# Nanobody substitutions against FadD13

The target is the long-chain-fatty-acid–CoA ligase FadD13 from Actinomycetes.

Target sequence, possibly a single domain: MRIAGRIKDLVVRGGENISPREIEELLHTHPDIVDGHVIGVPDAKYGEELMAVVKLRNDAPELTIERLREYCMGRIARFKIPRYLWIVDEFPMTVTGKVRKVEMRQQALEYLRGQQ

Starting nanobody, numbered sequentially like the target: EVQLVESGGGVVQPGGSLRLSCAASGFTFSLYRMSWVRQAPGKGPEWVSSIRQSGKRTLYADSVKGRFTISRDNSKNTLYLQMNSLRPEDTALYYCARDIFSGDFPIPRVSSQGTLVTVSS

Here is the predicted structure of the unmutated complex.
Amino acid sequence: MRIAGRIKDLVVRGGENISPREIEELLHTHPDIVDGHVIGVPDAKYGEELMAVVKLRNDAPELTIERLREYCMGRIARFKIPRYLWIVDEFPMTVTGKVRKVEMRQQALEYLRGQQ
Amino acid sequence: EVQLVESGGGVVQPGGSLRLSCAASGFTFSLYRMSWVRQAPGKGPEWVSSIRQSGKRTLYADSVKGRFTISRDNSKNTLYLQMNSLRPEDTALYYCARDIFSGDFPIPRVSSQGTLVTVSS
Repeated sequence: MRIAGRIKDLVVRGGENISPREIEELLHTHPDIVDGHVIGVPDAKYGEELMAVVKLRNDAPELTIERLREYCMGRIARFKIPRYLWIVDEFPMTVTGKVRKVEMRQQALEYLRGQQ
Repeated sequence: EVQLVESGGGVVQPGGSLRLSCAASGFTFSLYRMSWVRQAPGKGPEWVSSIRQSGKRTLYADSVKGRFTISRDNSKNTLYLQMNSLRPEDTALYYCARDIFSGDFPIPRVSSQGTLVTVSS
């Protein structure tokens, strides 16, 4: 295990450097979220926007972007609240149980294009 | 172009069975949670059932629990609804939808014709 995090993991939104880890730590406090990752996705106005990719408990009620925003309001700076939400069953994983972040990002971008 | 094409509807007597299919194209089907929604004559849309990406997590409206089974085959980009013990109140236009869940009402995002199910003696 080399590095727990990298400085290049930042999302740059409208010139602001945003740490996905800070947002992910908040997501992990949500009672229905098993695991969550935050990525930057391309955005014409801000350069990048924030997208949450979230795995829910099997018996969790639905989670919408509106409900997620309500959860984040008052708990993290407003500009760090994810704009997009993708609920997944599983993240793409290595055999050692680590998320394949490049593959997850590719899938997340494909999901987002299908929404537009 | 995103397309969802439903099939398998028809006329059946009470107590009968039908299997609906929804063929998906124009998007990566395996990335999406999917649902069946129905609309009876003169009524608004009603959520029927949802299934998550792997097919392992399913949800049903109370009115269909124990009678309907949702499934998917991601290798064929197809969603299914097995309907057993059909009742006259199941008569409706059935259509599939992406990312719709219990408590949500469909907002038309994808053009779909639906498939008509008529249950009558």

All structures and binding outcomes described here are computed, not measured.

## The edge around target Asp89 and the binder's loops

Trial 1. Binder Gln53 hydrogen-bonds to target Ile87 and Asp89, and binder Asp99 to target Tyr111. What do p.Gln53Asn and p.Asp99Met do together?

Prediction: The variant ranks far worse than the start, which remains the working design. No reliable pose emerges, and neither substitution can be singled out.

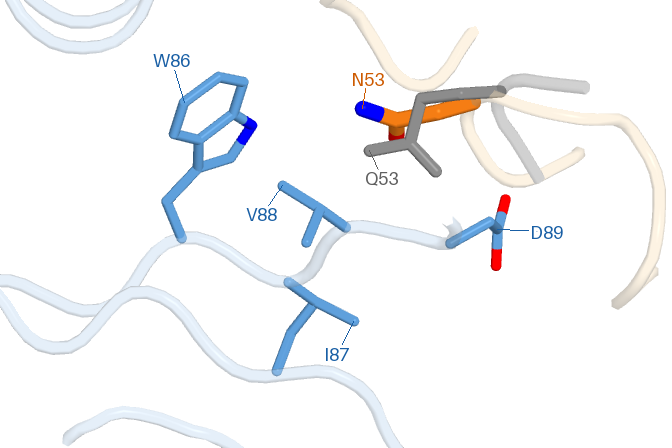
p.Gln53Asn, old side chain gray and new orange, with target Trp86 through Asp89 in blue. Throughout, dashed lines are the polar contacts of just the one model drawn; the discussion ignores those that don't recur across predictions.

Trial 2. Binder Asp104 only grazes target Thr64. How does p.Asp104Phe fare?

Prediction: It ranks better and is kept. Phenylalanine finds no lasting partner, so contacts do not explain the gain, though removing negative charge near target Glu62 may help.

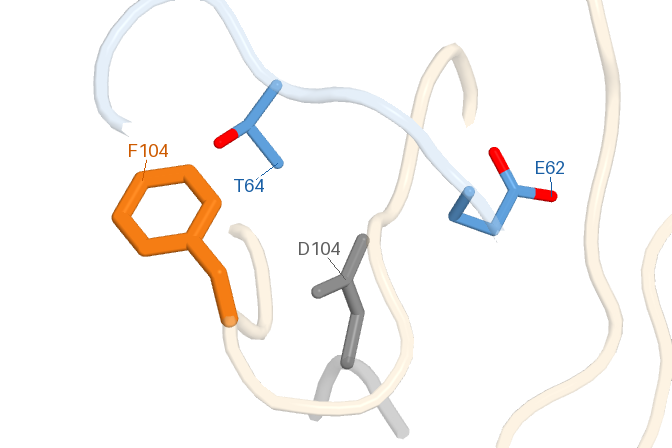
p.Asp104Phe beside target Glu62 and Thr64.

Trial 3. Binder Tyr32 contacts target Tyr111, Gly114 and Gln115, while binder Arg57 bonds to target Asn58. What follows from p.Tyr32Ser with p.Arg57Lys?

Prediction: The pair outperforms the working design in silico and is carried forward. Serine just brushes target Tyr111, while lysine bonds to the target backbone at Asn58 and Ala60. Binder Arg33 and Phe101 also gain bonds to the target backbone, which may contribute.

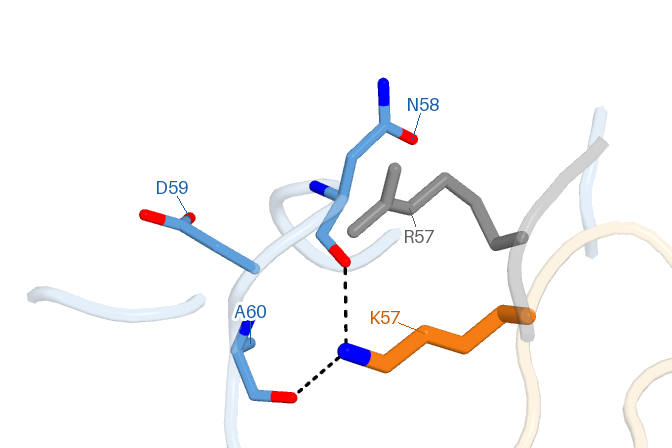
p.Arg57Lys beside target Asn58, Asp59 and Ala60.

Trial 4. Binder Gln53 hydrogen-bonds to the backbone of target Ile87. What is the effect of p.Gln53Leu?

Prediction: The predicted effect is positive, and leucine stays. It rests against target Val88, probably a favorable hydrophobic match, and binder Arg52 gains a salt bridge to target Glu62.

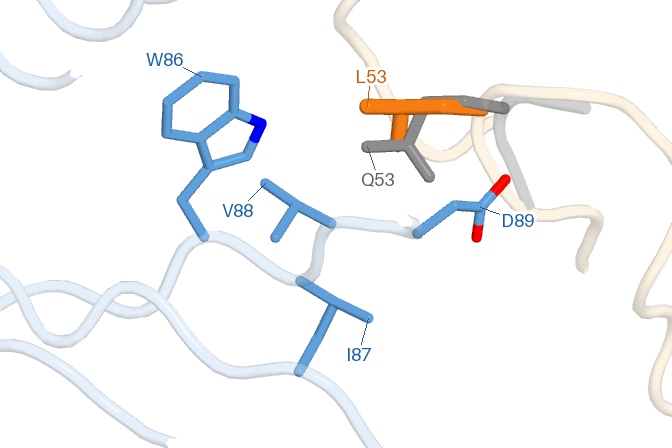
p.Gln53Leu with target Ile87, Val88 and Asp89.

Trial 5. Binder Thr28 hydrogen-bonds to target Glu110, and binder Leu53 meets target Val88. How do p.Thr28Val and p.Leu53Phe fare?

Prediction: They come out far behind in the prediction and are dropped. Valine touches target Glu110 without the hydrogen bond, phenylalanine covers target Val88 and Asp89, and binder Arg52 loses its salt bridge. The missing hydroxyl or the added bulk could be responsible.

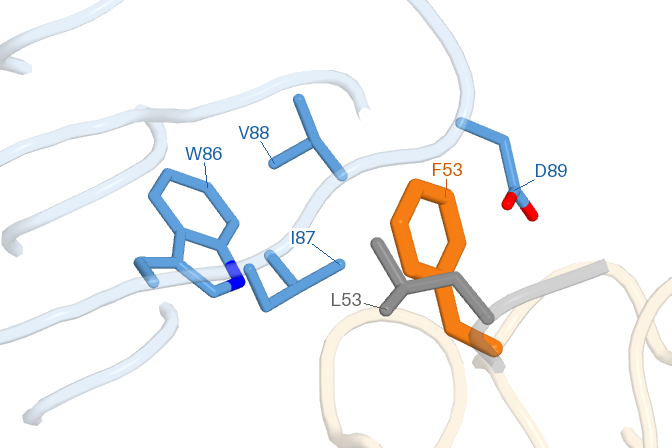
p.Leu53Phe with target Val88 and Asp89.

## The binder's third loop and its surroundings

Trial 6. Binder Phe101 touches target Glu62, Thr64 and Ile65, binder Ser102 bonds to target Leu85, and binder Gly103 makes only faint contact. What comes of p.Phe101Leu, p.Ser102Gly and p.Gly103Thr?

Prediction: This is a better predicted binder and becomes the working design. Leucine settles among target Tyr84, Tyr111, Leu112 and Gln115, glycine pairs with the target backbone at Ile65 and Leu85, and threonine skims the surface. Glycine's flexibility may let leucine reach this largely hydrophobic patch, but no substitution is isolated here.

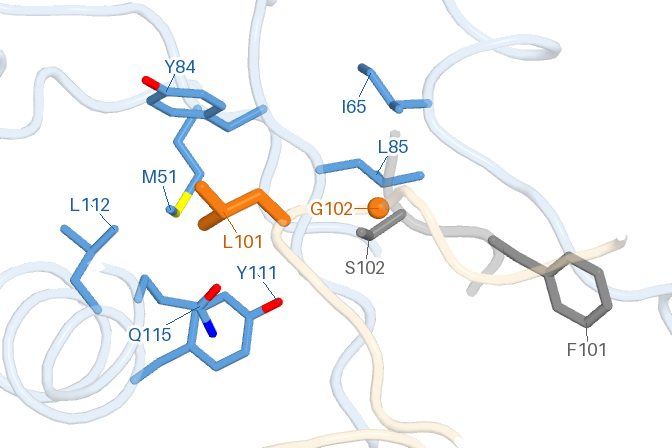
p.Phe101Leu and p.Ser102Gly among target Ile65, Tyr84, Leu85 and Tyr111, with the old binder overlaid on the new pose.

Trial 7. Binder Leu101 lies against target Tyr84, Tyr111, Leu112 and Gln115. What does p.Leu101Asp do?

Prediction: It ranks far worse, so leucine remains. Aspartate forms a salt bridge with target Arg83 but gives up packing against target Tyr111, Leu112 and Gln115. The bridge probably cannot repay the cost of placing a charge among hydrophobic groups.

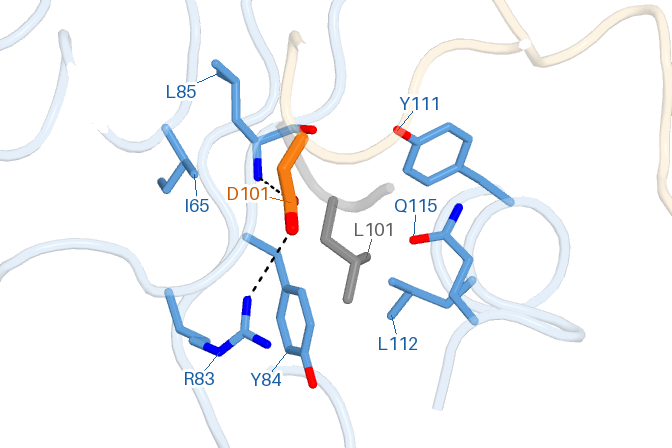
p.Leu101Asp among target Arg83, Tyr84 and Tyr111.

Trial 8. Binder Phe105 has no consistent target partner. How does p.Phe105Val compare?

Prediction: It underperforms heavily in silico and is discarded. Valine also lacks a partner, but binder Leu101 loses its backbone bond to target Leu85 and its packing against target Tyr111. The aromatic ring may support the loop's shape.

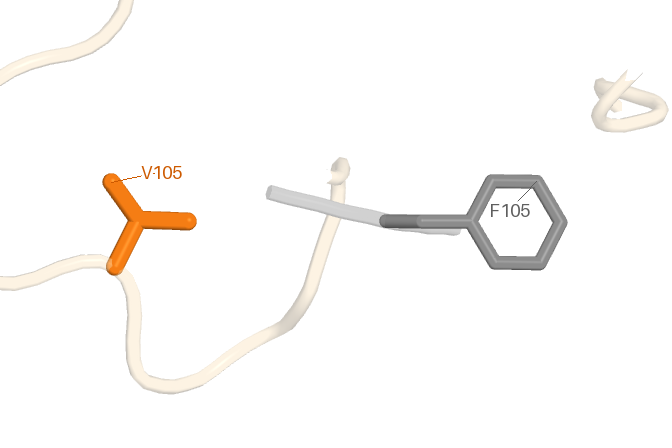
p.Phe105Val, with the old binder overlaid on the new pose and no target residue near enough to draw.

Trial 9. Binder Leu53 touches target Val88, and binder Phe104 now leans on target Glu62. What happens with p.Leu53Lys and p.Phe104Asn?

Prediction: The predicted effect is strongly negative, and neither is kept. Losing nonpolar contact may matter, but there is no dependable pose to inspect.

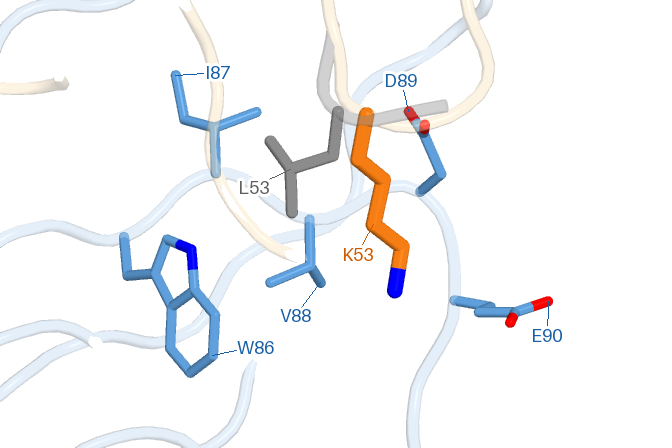
p.Leu53Lys near target Val88, Asp89 and Glu90.

Trial 10. Binder Gly102 pairs with the backbone of target Ile65 and Leu85. What does p.Gly102Asn change?

Prediction: The result is a far poorer predicted binder, so glycine stays. Asparagine holds no stable contact, and binder Leu101 loses its bonds to target Leu85 and Tyr111. This side chain may hinder the loop's close approach.

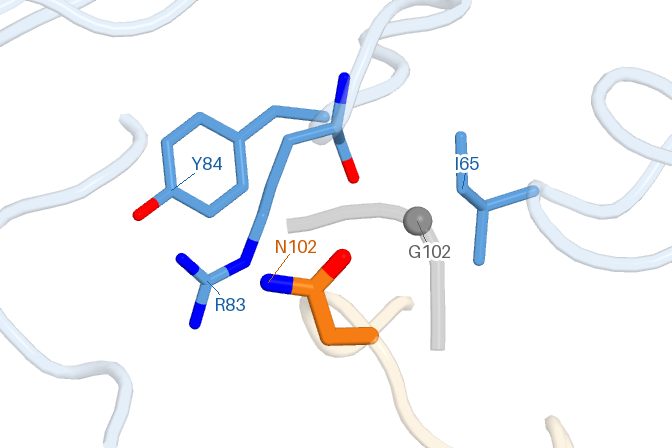
p.Gly102Asn near target Ile65, Arg83 and Tyr84, with the old binder overlaid on the new pose.

Trial 11. Binder Phe104 sits against target Glu62. How does p.Phe104Glu fare?

Prediction: It ranks far worse and is set aside. Glutamate touches target Thr64 and bonds through its backbone to target Glu66, but repulsion from this acidic neighborhood plausibly outweighs those contacts.

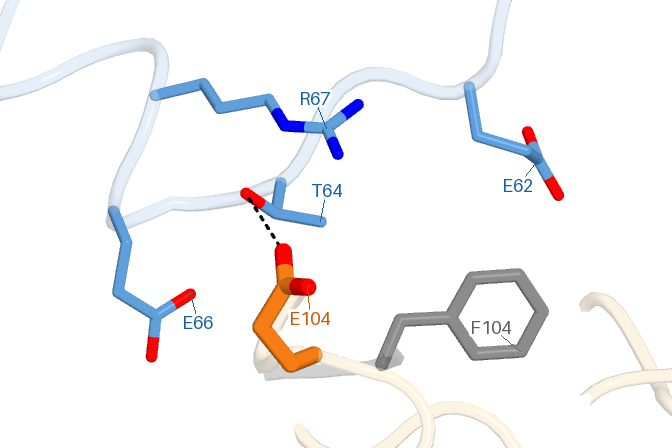
p.Phe104Glu with target Glu62, Thr64 and Glu66.

Trial 12. Binder Leu101 occupies the patch around target Tyr111, while binder Gly102 bonds to target Ile65 and Leu85. What results from p.Leu101Asn plus p.Gly102Asn?

Prediction: The pair falls far behind in the prediction and is dropped. The asparagines hydrogen-bond to target Glu62, Leu63, Arg83 and Leu85, among others, while binder Arg33 loses contact with target Leu63 and Ile87. New polar bonds apparently fail to make up for the earlier fit.

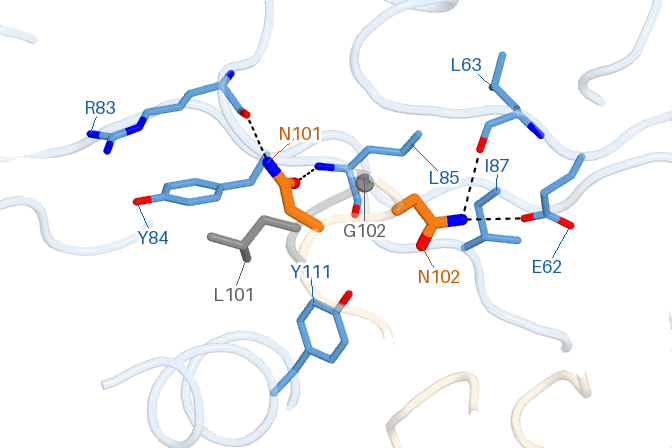
p.Leu101Asn and p.Gly102Asn among target Glu62, Leu63, Arg83 and Leu85.

## Around target Glu62 and Tyr111

Trial 13. Binder Arg33 forms a salt bridge with target Glu62, bonds to target Leu63 and lies against target Ile87. What does p.Arg33Glu do?

Prediction: It underperforms by a wide margin in silico, so arginine stays. No trustworthy pose results, though repulsion from target Glu62 is a likely cause.

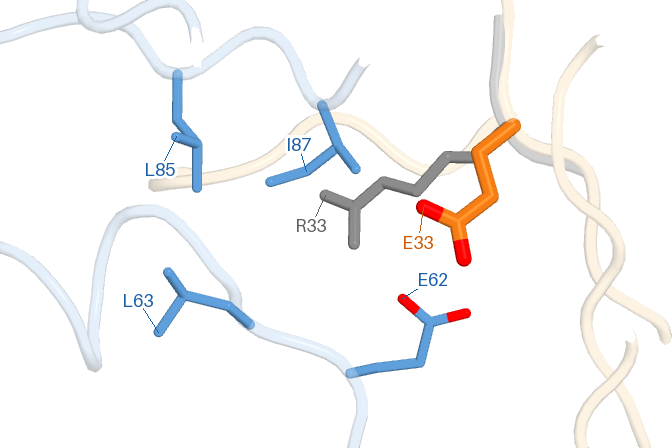
p.Arg33Glu overlaid on the earlier pose, with target Glu62, Leu63 and Ile87.

Trial 14. With binder Arg33 still engaging target Glu62, Leu63 and Ile87, how does p.Arg33Asn compare?

Prediction: It ranks far worse and is not kept. Asparagine bonds to the backbone of target Ile87, while binder Ser50 and Arg52 lose their bonds to target Glu62. In this setting, arginine seems to organize a wider polar network.

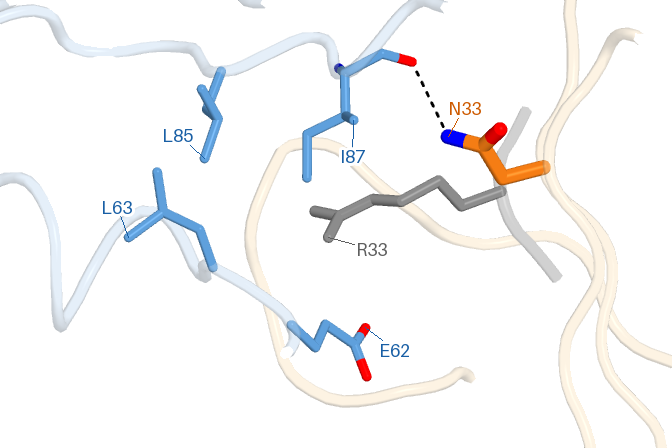
p.Arg33Asn with target Glu62, Leu63 and Ile87.

Trial 15. Binder Leu31 contacts target Trp86, Glu110 and Tyr111, binder Leu101 also meets that tyrosine, and binder Phe104 touches target Glu62. What follows from p.Leu31Ile, p.Leu101Asn and p.Phe104Ser?

Prediction: The predicted effect is sharply negative, leaving the working design unchanged. Without a credible pose, contacts cannot explain the drop.

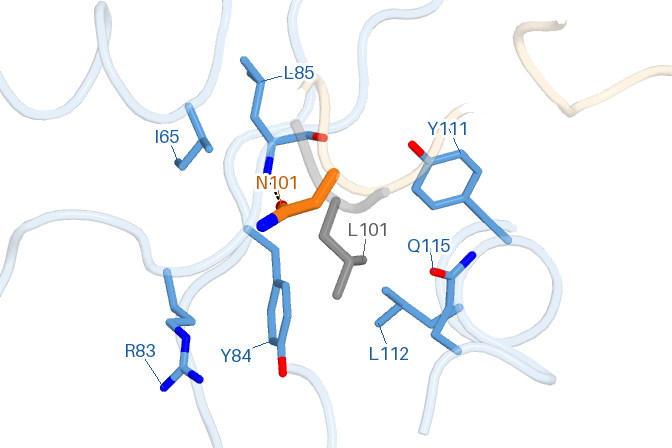
p.Leu101Asn among target Tyr84, Leu85 and Tyr111.

Trial 16. Binder Arg33 and Arg52 each form a salt bridge with target Glu62 and touch target Ile87. How do p.Arg33Lys and p.Arg52Lys fare?

Prediction: They make a much poorer predicted binder, with no convincing pose, and are discarded. Charge is preserved, so arginine's reach or hydrogen-bonding geometry may matter at one or both positions.

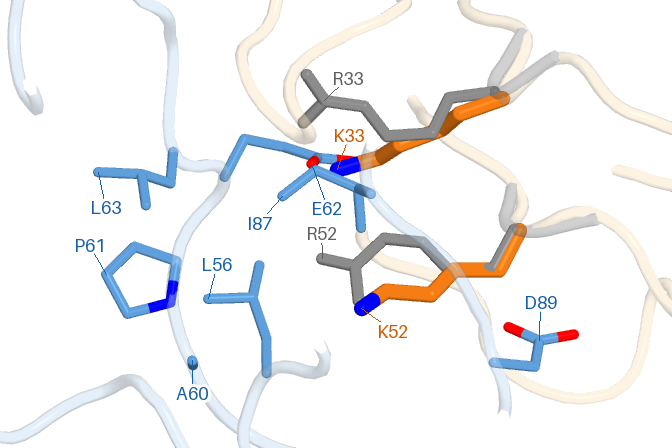
p.Arg33Lys and p.Arg52Lys overlaid on the earlier pose, with target Glu62 and Ile87.

Trial 17. Binder Ser32 grazes target Tyr111, binder Arg33 pairs with target Glu62, and binder Leu101 lies by target Tyr84 and Tyr111. What comes of p.Ser32Phe, p.Arg33Gly and p.Leu101Asn?

Prediction: The variant comes out about level, and the working design stays. Phenylalanine presses against target Tyr111, glycine has no regular partner, and asparagine bonds to target Ile65, Leu85 and Tyr111. The new aromatic contact may offset the lost bonds to target Glu62, but it is never tested alone.

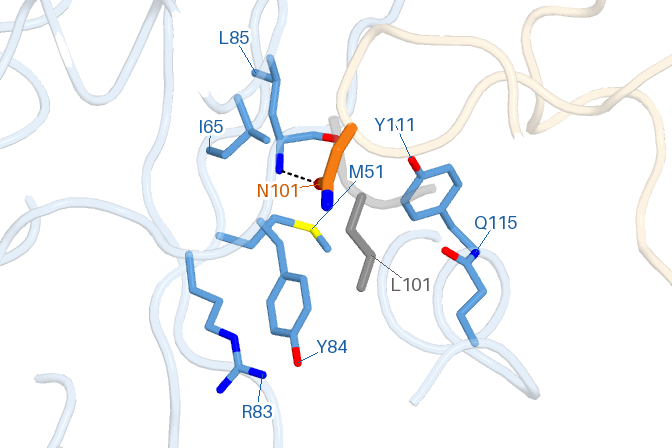
p.Leu101Asn among target Ile65, Leu85 and Tyr111.

## The whole interface

The best design ranks far better than the start. It carries p.Tyr32Ser, p.Gln53Leu, p.Arg57Lys, p.Phe101Leu, p.Ser102Gly, p.Gly103Thr and p.Asp104Phe.

Final sequence: EVQLVESGGGVVQPGGSLRLSCAASGFTFSLSRMSWVRQAPGKGPEWVSSIRLSGKKTLYADSVKGRFTISRDNSKNTLYLQMNSLRPEDTALYYCARDILGTFFPIPRVSSQGTLVTVSS

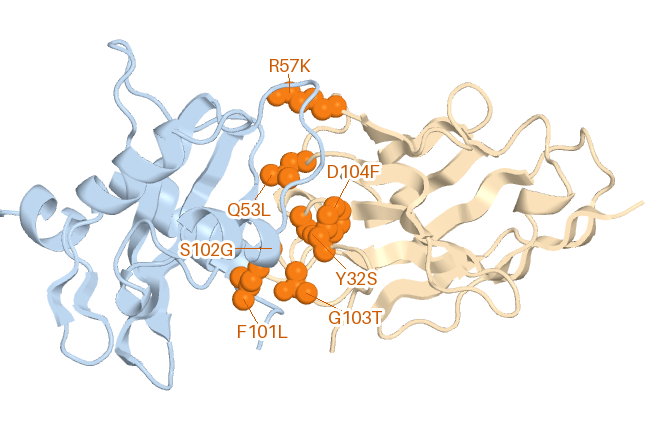
The final complex, target pale blue and binder pale orange, with side chains that differ from the start as orange spheres.

The predictions favor leucine at binder position 53 against target Val88, and at binder position 101 against target Tyr84, Tyr111 and Leu112. In the binder's third loop they favor glycine at 102 for backbone pairing and phenylalanines at 104 and 105, the latter perhaps as structural support. Binder Arg33, Ser50 and Arg52 supply charge or hydrogen bonds to target Glu62. Binder Thr28 offers a hydroxyl to target Glu110, and binder Leu31 a nonpolar surface to target Trp86 and Tyr111, though neither is varied alone.

The predictions disfavor acidic side chains at binder positions 33, 101 and 104, asparagine at 33 or 102, and valine at 105. These preferences depend on context: replacing binder Arg33 or Leu101 is costly in every trial except the one combining binder Phe32, Gly33 and Asn101.